# Mutating a minibinder against a Bet v I/Major latex protein domain

The target was a Bet v I/Major latex protein domain-containing protein from Selaginella moellendorffii.

Target sequence: MAPSTVTKELPLAIPAPKLWAAIMDAQLLAKAVKPVVTSVEVEGSDGAIGSIRTVNFNAEIVGFPYIKEKVTILDESSMTIGASLIEGGYLGSQLKSHSATITVKPNGQGSVMVWVLTYEPLIENPNIDGIVEAFVKSFKAVEAYLQSTN

Starting minibinder: MSEEERIADLKAQLQALLLYLTDDDDDDGEDEEIEEERAEVMAEAQEIVSNPDENVDEDEFEDIIQRAIKLLAKMRKKKKKKQ

Predicted structure:
């Protein structure tokens, strides 16, 4: 099966520098989406190319217990970070490969998060809608968390 | 963890669960019992999250968090069967 791409633009009422700082802070992200995310573990220098985040979930809510993602792209000037799943989630069961980039862009007093998912299916109808939904709900939770700390 | 940090943590957790309980795809009303339970849990969670910090009952927060988690698991299982 050929690689496929999904793009999601998510407007958030958070200034771009603040949102970018949150994306680069694994402990903040874990707090913001708790208890759906139960913990985040980091190997290496978080955010740096080659660093690894293990995101642990409440499997009853999400449908799998974790993902392990490795940073493959970092461009501070464009507020762009990219990572590939190396373990967990739907990798090996529904997807042969799963990678994504996030770019944060200013939007008035807020921001737009541009998320690009790239994947290779292992089955005909992988649960891409579930992946997109989880992304949106997670970052709406981050938005709410950041607004509570203004 | 300080009391202030614990309260903020509990509110953040319930706020995240409220976002997950919001289901944009669920307008068909196919399972009235789940829809009724979702409305009840969301209303109770919204009320508790709105309480001033000095009126927070941590046991009540923990209870509604567990109810929300169980309901989300039930909703996910229903969506899985439709697929």
């Amino acid at each position: 099966m050929a690689p496929s791409t999904v793009t999601k633009e998510l407007p958030l009422a958070i200034p771009a520098p603040k949102l970018w700082a949150a994306i680069m802070d694994a402990q903040l992200l874990a707090k913001a989406v708790k208890p759906v995310v139960t913990s985040v573990e980091v190997e290496g220098s978080d955010g740096a190319i080659g660093s690894i985040r293990t995101v642990n979930f409440n499997a009853e809510i999400v449908g799998f217990p974790y993902i392990k993602e490795k940073v493959t792209i970092l461009d501070e000037s464009s507020m762009t970070i990219g990572a590939s799943l190396i373990e967990g989630g739907y990798l090996g069961s529904q997807l042969k490969s799963h990678s994504a980039t996030i770019t944060v862009k200013p939007n008035g007093q807020g921001s737009v998060m541009v998320w690009v998912l790239t994947y290779e299916p292992l089955i005909e109808n992988p649960n891409i809608d579930g992946i997109v939904e989880a992304f949106v709900k997670s970052f709406k939770a981050v938005e709410a968390y950041l607004q509570s700390t203004n | 963890m300080s009391e202030e940090e614990r309260i903020a943590d509990l509110k953040a957790q319930l706020q995240a669960l409220l976002l997950y309980l919001t289901d944009d795809d669920d307008d068909d009303g196919e399972d009235e019992e789940i829809e009724e339970e979702r409305a009840e849990v969301m209303a109770e969670a919204q009320e508790i999250v709105s309480n001033p910090d000095e009126n927070v009952d941590e046991d009540e927060f923990e209870d509604i968090i567990q109810r929300a988690i169980k309901l989300l698991a039930k909703m996910r299982k229903k969506k899985k069967k439709k697929q």

All structures and effects on binding described here were predicted by computer, and none was measured.

## Variant 1: I65H and A73V

In the binder's third helix, Ile65 grazed the target's Pro35, and Ala73 lay against its Glu60. Predicted affinity for the double mutant went down, so the starting design stayed. His65 rested on Pro35, Val73 still met Glu60, and the binder's Arg76 reached the target's Ile61. These contacts did not explain the loss, and neither mutation could be singled out.

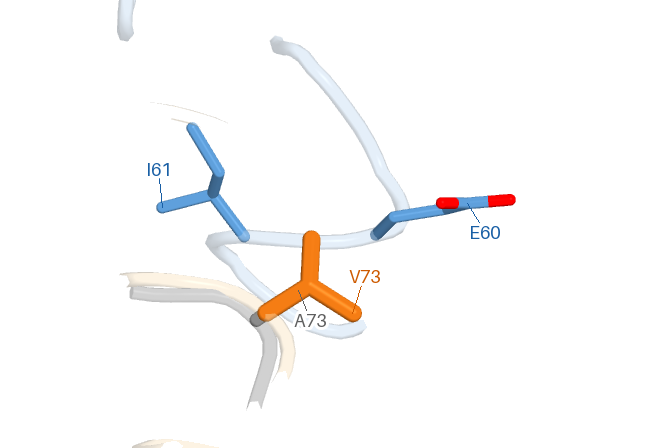
A73V near the target's Glu60 and Ile61, with the old side chain in gray, the new one in orange and target residues in blue. The close-ups each come from a single predicted structure, whose polar contacts are dashed; the text follows the consensus of the predictions, so the two can differ.

## Variant 2: Y20L

Tyr20, in the binder's first helix, lay against the target's Val36 and Lys137, with a hydrogen bond to Ser138 and a backbone one to Lys137. With Y20L, the modelled interaction was badly undermined, and the mutation was dropped. Leucine kept everything but the Ser138 bond. It also lacks tyrosine's broad, flat ring, and probably filled the site less well.

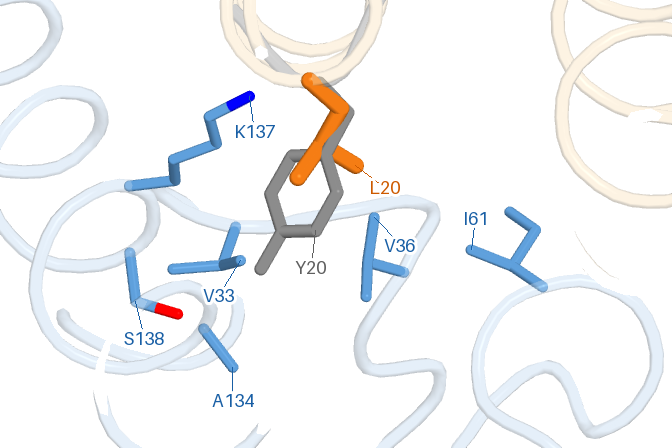
Y20L beside the target's Val36, Lys137 and Ser138.

## Variant 3: Q13G

The binder's Gln13, also in helix 1, rested against the target's loop residues Lys34 and Pro35. Built from the starting design, Q13G was predicted to be a far weaker binder and was set aside. It could not be placed reliably on the target, leaving no contacts to interpret. Glycine removes the side chain and tends to destabilize helices, and either could have mattered.

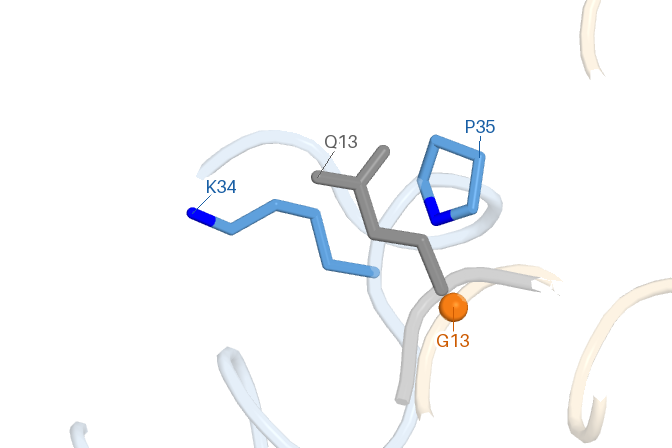
Q13G next to the target's Lys34 and Pro35.

## Variant 4: Y20F

This mutation removed only the hydroxyl of the binder's Tyr20, which had hydrogen-bonded to the target's Ser138. Predicted binding improved, making this the best design so far. Phe20 kept the contacts with the target's Val36 and Lys137, backbone bond included, and settled against Val33 and Ser138. The hydroxyl was apparently dispensable, so leucine had more likely suffered from losing the ring.

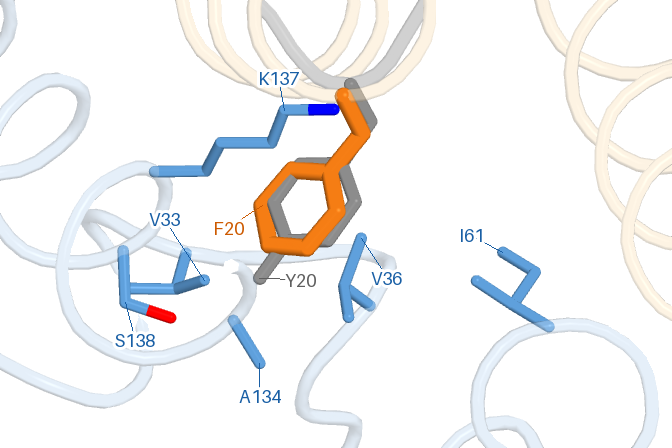
Y20F among the target's Val33, Val36, Lys137 and Ser138.

## Variant 5: L17F

Leu17, in the binder's first helix, sat against the target's Pro35. The computed interaction of L17F lost a great deal of strength against the best design so far, and leucine stayed. Phe17 touched the target's Pro35, Val36 and Ile61. However, the binder's Asp9 lost its salt bridge to Lys34, Gln13 left Lys34 and Pro35, and both met the target's Tyr145 instead. The bulkier ring seemed to have pushed the helix out of position.

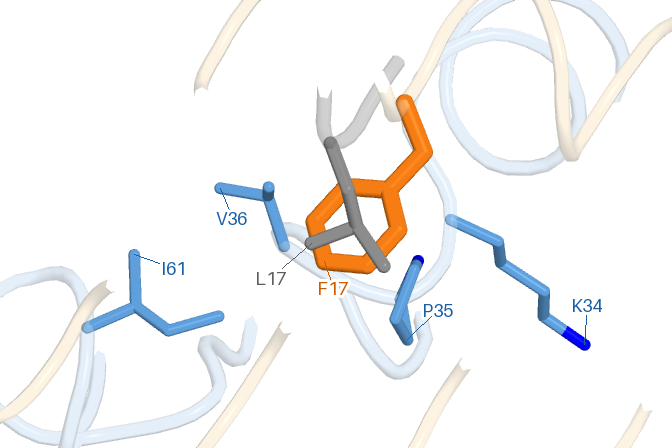
L17F near the target's Pro35, Val36 and Ile61.

## Variant 6: A12H

The binder's Ala12, in helix 1, touched the target's Tyr145. Predicted affinity for A12H stayed about the same, and the variant was not kept. Histidine retained Tyr145, leaned on the target's Ala32 and hydrogen-bonded to its backbone, while the binder's Ile69 lost the target's Pro35. There seemed to be room for a ring, with gains and losses perhaps cancelling.

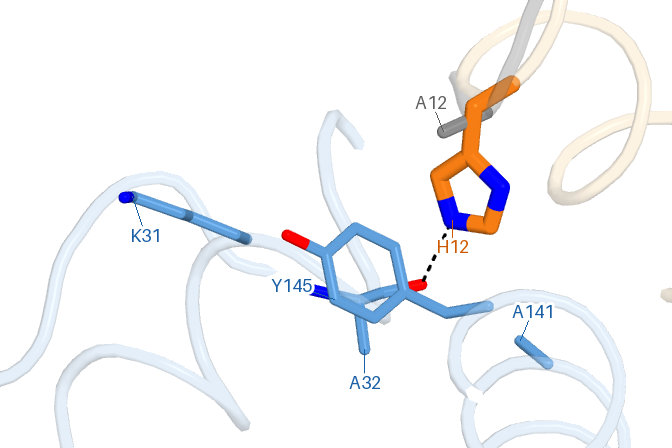
A12H by the target's Ala32 and Tyr145.

## Variant 7: A12H and A16V

A12H was now paired with a mutation one helical turn along. The binder's Ala12 had touched the target's Tyr145, and Ala16 its Val33. Together they reinforced the predicted interaction, and both were carried forward in the best design so far.

Val16 bridged the target's Val33 and Ala141, while His12 made the same contacts as in variant 6 and added Ala144. The binder's Phe20 lost Val33, and Ile69 again lost Pro35. Since A12H alone had changed little, valine probably made the difference by filling a small hydrophobic gap, though it may have needed histidine beside it.

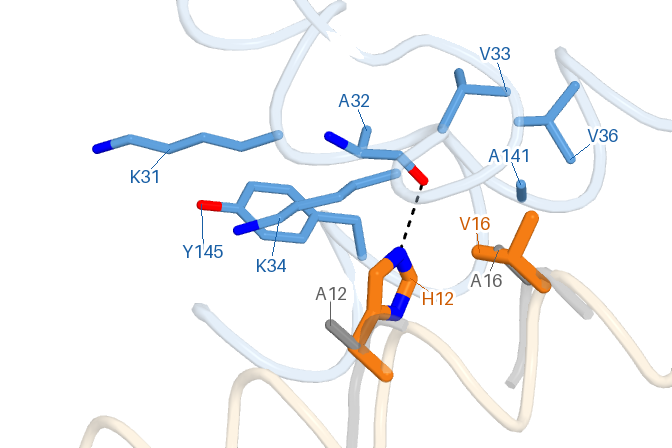
A16V and A12H with the target's Ala32, Val33, Ala141 and Tyr145.

## Variant 8: V16Y and F20Q

The binder's Val16 sat between the target's Val33 and Ala141, and Phe20 met its Val36 and Lys137. The double mutant was expected to bind more weakly than the best design so far and was discarded. Tyr16 spread to Val36 and Lys137, while Gln20 kept only Val36 and lost the backbone bond. The binder's Asp9 lost its salt bridge, and Leu19 shifted from the target's Lys140 and Ala141 to Lys137. Crowding at position 16, loss of the ring at 20, or both could have been responsible.

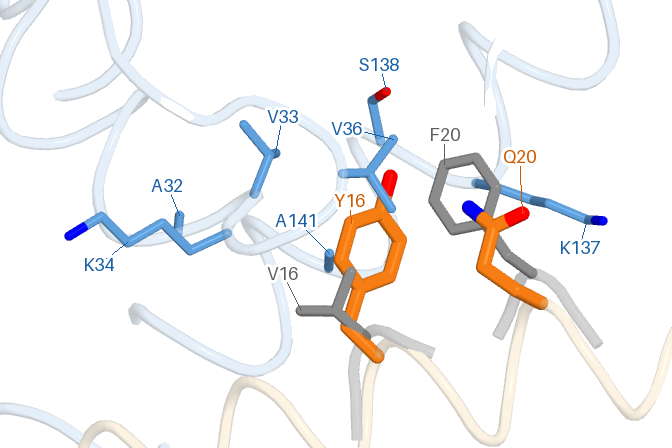
V16Y and F20Q near the target's Val33, Val36, Lys137 and Ala141.

## Variant 9: D23P and E32P

Asp23, in the binder's loop after helix 1, lay near the similarly charged Glu133 of the target. The binder's Glu32, in helix 2, made no lasting contact. Predicted binding held roughly steady, and neither mutation was adopted. Neither proline engaged the target. The binder's Asp24 now approached Glu133, perhaps replacing one repulsion with another, and its Lys79 lost a salt bridge to that glutamate.

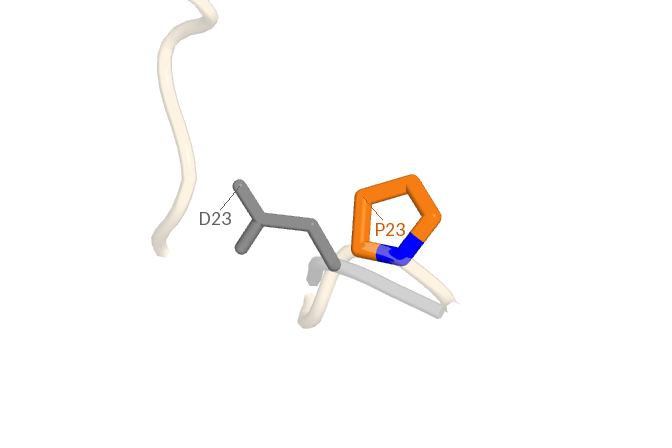
D23P, with no target residue close enough to draw.

## Variant 10: T22Q and D25E

In the same binder loop, Thr22 made a backbone hydrogen bond to the target's Lys137, while Asp25 had no stable partner. The modelled interaction kept about the strength of the best design so far, which remained in place. Gln22 preserved the bond, as might be expected for one made through the backbone, and Glu25 found no partner either.

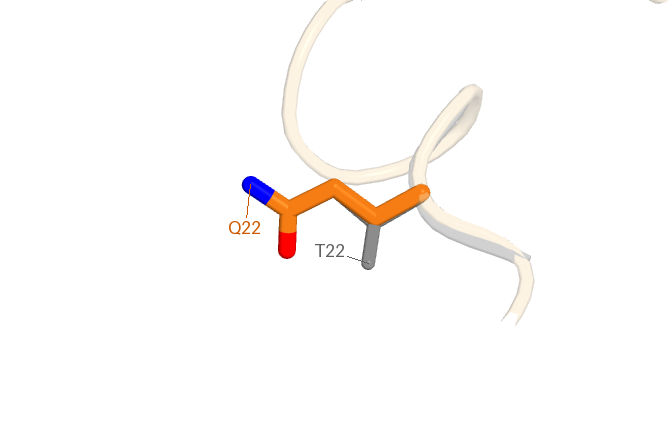
T22Q, with no target residue within drawing range.

## Variant 11: L19F

The binder's Leu19, in helix 1, lay against Lys140 and Ala141 on a target helix. Predicted affinity for L19F was essentially unchanged, so leucine was retained. Phenylalanine kept both contacts and extended to the target's Ala144. This patch apparently accepted either hydrophobic side chain without rewarding the extra bulk.

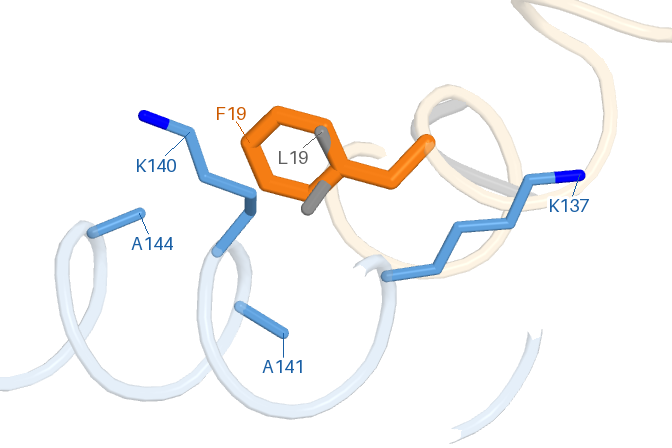
L19F alongside the target's Lys140, Ala141 and Ala144.

## Variant 12: T22S and K79M

The binder's Thr22 bonded through its backbone to the target's Lys137, and Lys79, in helix 3, formed a salt bridge with the target's Glu133. The two mutations left the computed interaction largely undisturbed and were not kept. Ser22 maintained the bond, whereas Met79 made no persistent contact. The salt bridge probably contributed little, as is common for charge pairs exposed to water.

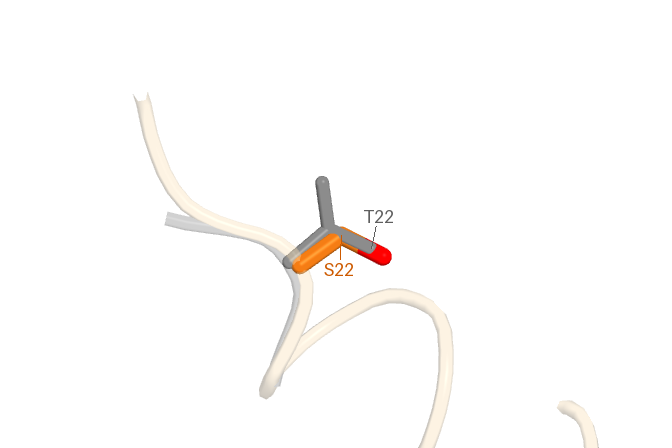
T22S, with no target residue near enough to show.

## Variant 13: V16R

Here a long, charged side chain replaced the binder's Val16, between the target's Val33 and Ala141. The variant was predicted to bind far more weakly than the best design so far, and valine stayed. Arg16 kept those neighbors and hydrogen-bonded to the backbone of the target's Lys31, Ala32 and Lys34, but the binder's His12 lost its hold on Ala32 and Ala144. The new bonds probably could not repay the cost of displacing histidine and forcing a charge into a small hydrophobic site.

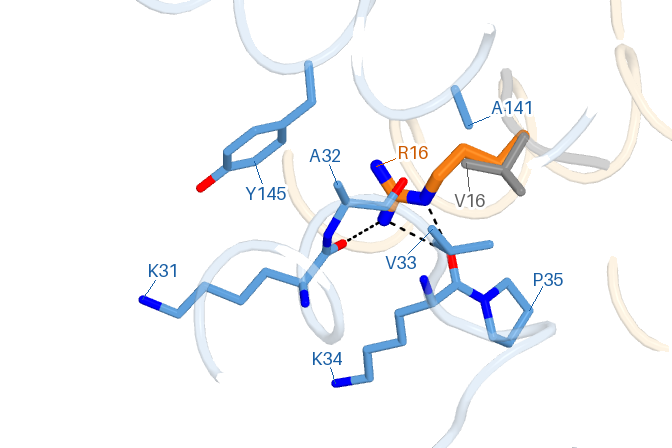
V16R among the target's Lys31, Ala32, Val33, Lys34 and Ala141.

## Variant 14: L72T

Leu72, in the binder's third helix, rested on the target's Ile61. Predicted binding worsened with L72T, and it was dropped. Threonine still touched Ile61, but the binder's Arg76 lost contact with the target's Val62. A shorter, more polar side chain probably covered this hydrophobic spot less well.

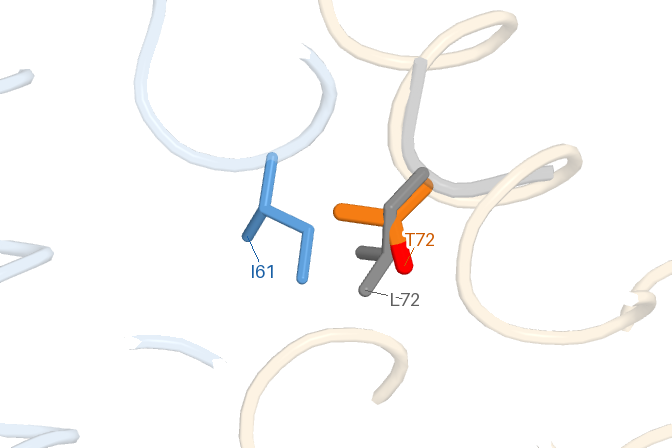
L72T facing the target's Ile61.

## Variant 15: D23P

This time the binder's Asp23, near the target's Glu133, was mutated alone. The modelled interaction was about as strong as that of the best design so far, so aspartate stayed. Pro23 had no lasting contact, and the binder's Asp24 moved up against Glu133. As in variant 9, the acidic loop seemed simply to present another negative charge.

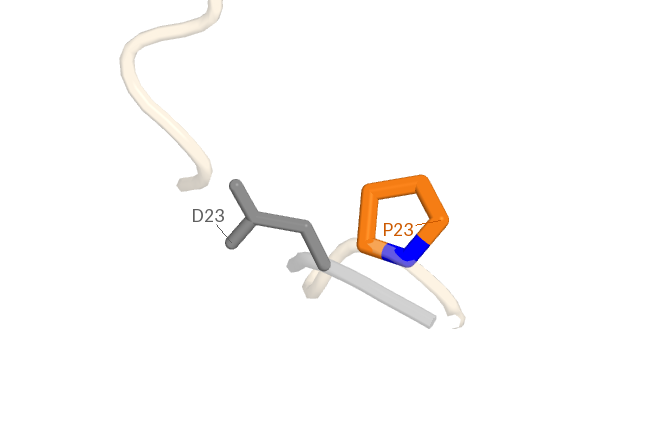
D23P alone, with no target residue close enough to show.

## Variant 16: D27H

Asp27, further along the binder's loop, had no stable contact with the target. Predicted affinity for D27H remained about the same, and it was not adopted. Histidine made no lasting contact either, suggesting that the position lay outside the interface.

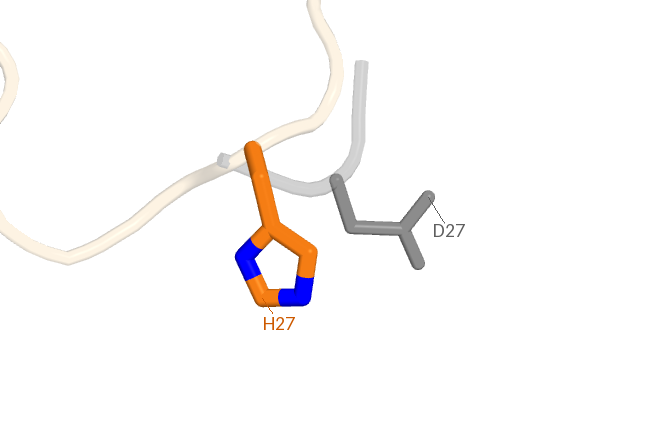
D27H, with no target residue near enough to draw.

## Variant 17: M42A and R76N

The binder's Met42, in helix 2, had no regular target partner. Its Arg76, in helix 3, hydrogen-bonded to the backbone of the target's Glu60 and lay against Val62 and Gly63. The pair undermined the predicted interaction and was discarded. Ala42 remained out of contact, while Asn76 only brushed the target from Ala59 to Gly63 and lost the hydrogen bond. Asparagine was probably too short, although M42A could also have weakened the binder's fold.

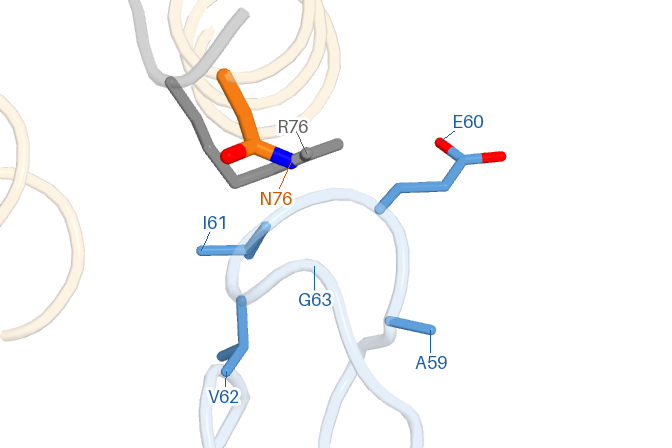
R76N near the target's Ala59, Glu60, Ile61, Val62 and Gly63.

## The final design and what the target wants

The best design overall was variant 7, carrying A12H, A16V and Y20F. It had a confidently modelled interface and was predicted to bind far better than the starting design.

Final sequence: MSEEERIADLKHQLQVLLLFLTDDDDDDGEDEEIEEERAEVMAEAQEIVSNPDENVDEDEFEDIIQRAIKLLAKMRKKKKKKQ

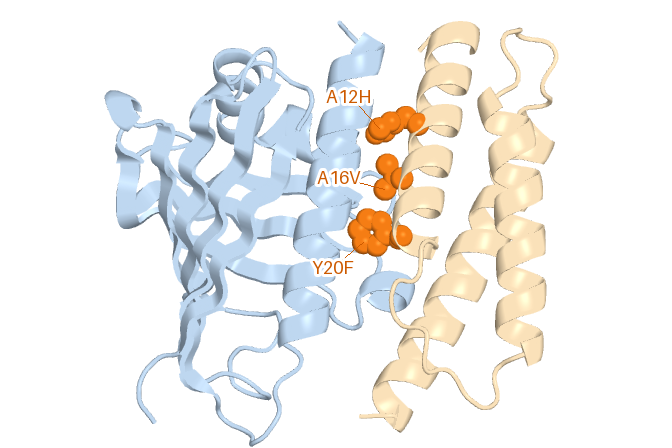
The final complex, with the target in pale blue, the binder in pale orange and the side chains that differ from the start as orange spheres.

The predictions favored a close hydrophobic fit between the binder's first helix and the target's Ala32 to Val36 and Lys137 to Tyr145. Binder position 20 did best with an aromatic ring lacking a hydroxyl, position 16 with a compact valine, and position 17 with leucine. Gln13 was worth keeping against the target's Lys34 and Pro35. Histidine fitted at position 12, and either leucine or phenylalanine at 19. On helix 3, the models favored hydrophobic Leu72 against the target's Ile61 and, less certainly, the long reach of Arg76 to the backbone of its Glu60.

The mutations tried at binder positions 22, 23, 25, 27, 32 and 79 made little predicted difference. The choices to avoid were glycine at 13, a bulky or charged residue at 16, a ring at 17, loss of the ring at 20 and a short polar residue at 72. Extra contacts from a large side chain were no help in these predictions when its neighbors were pushed off the target.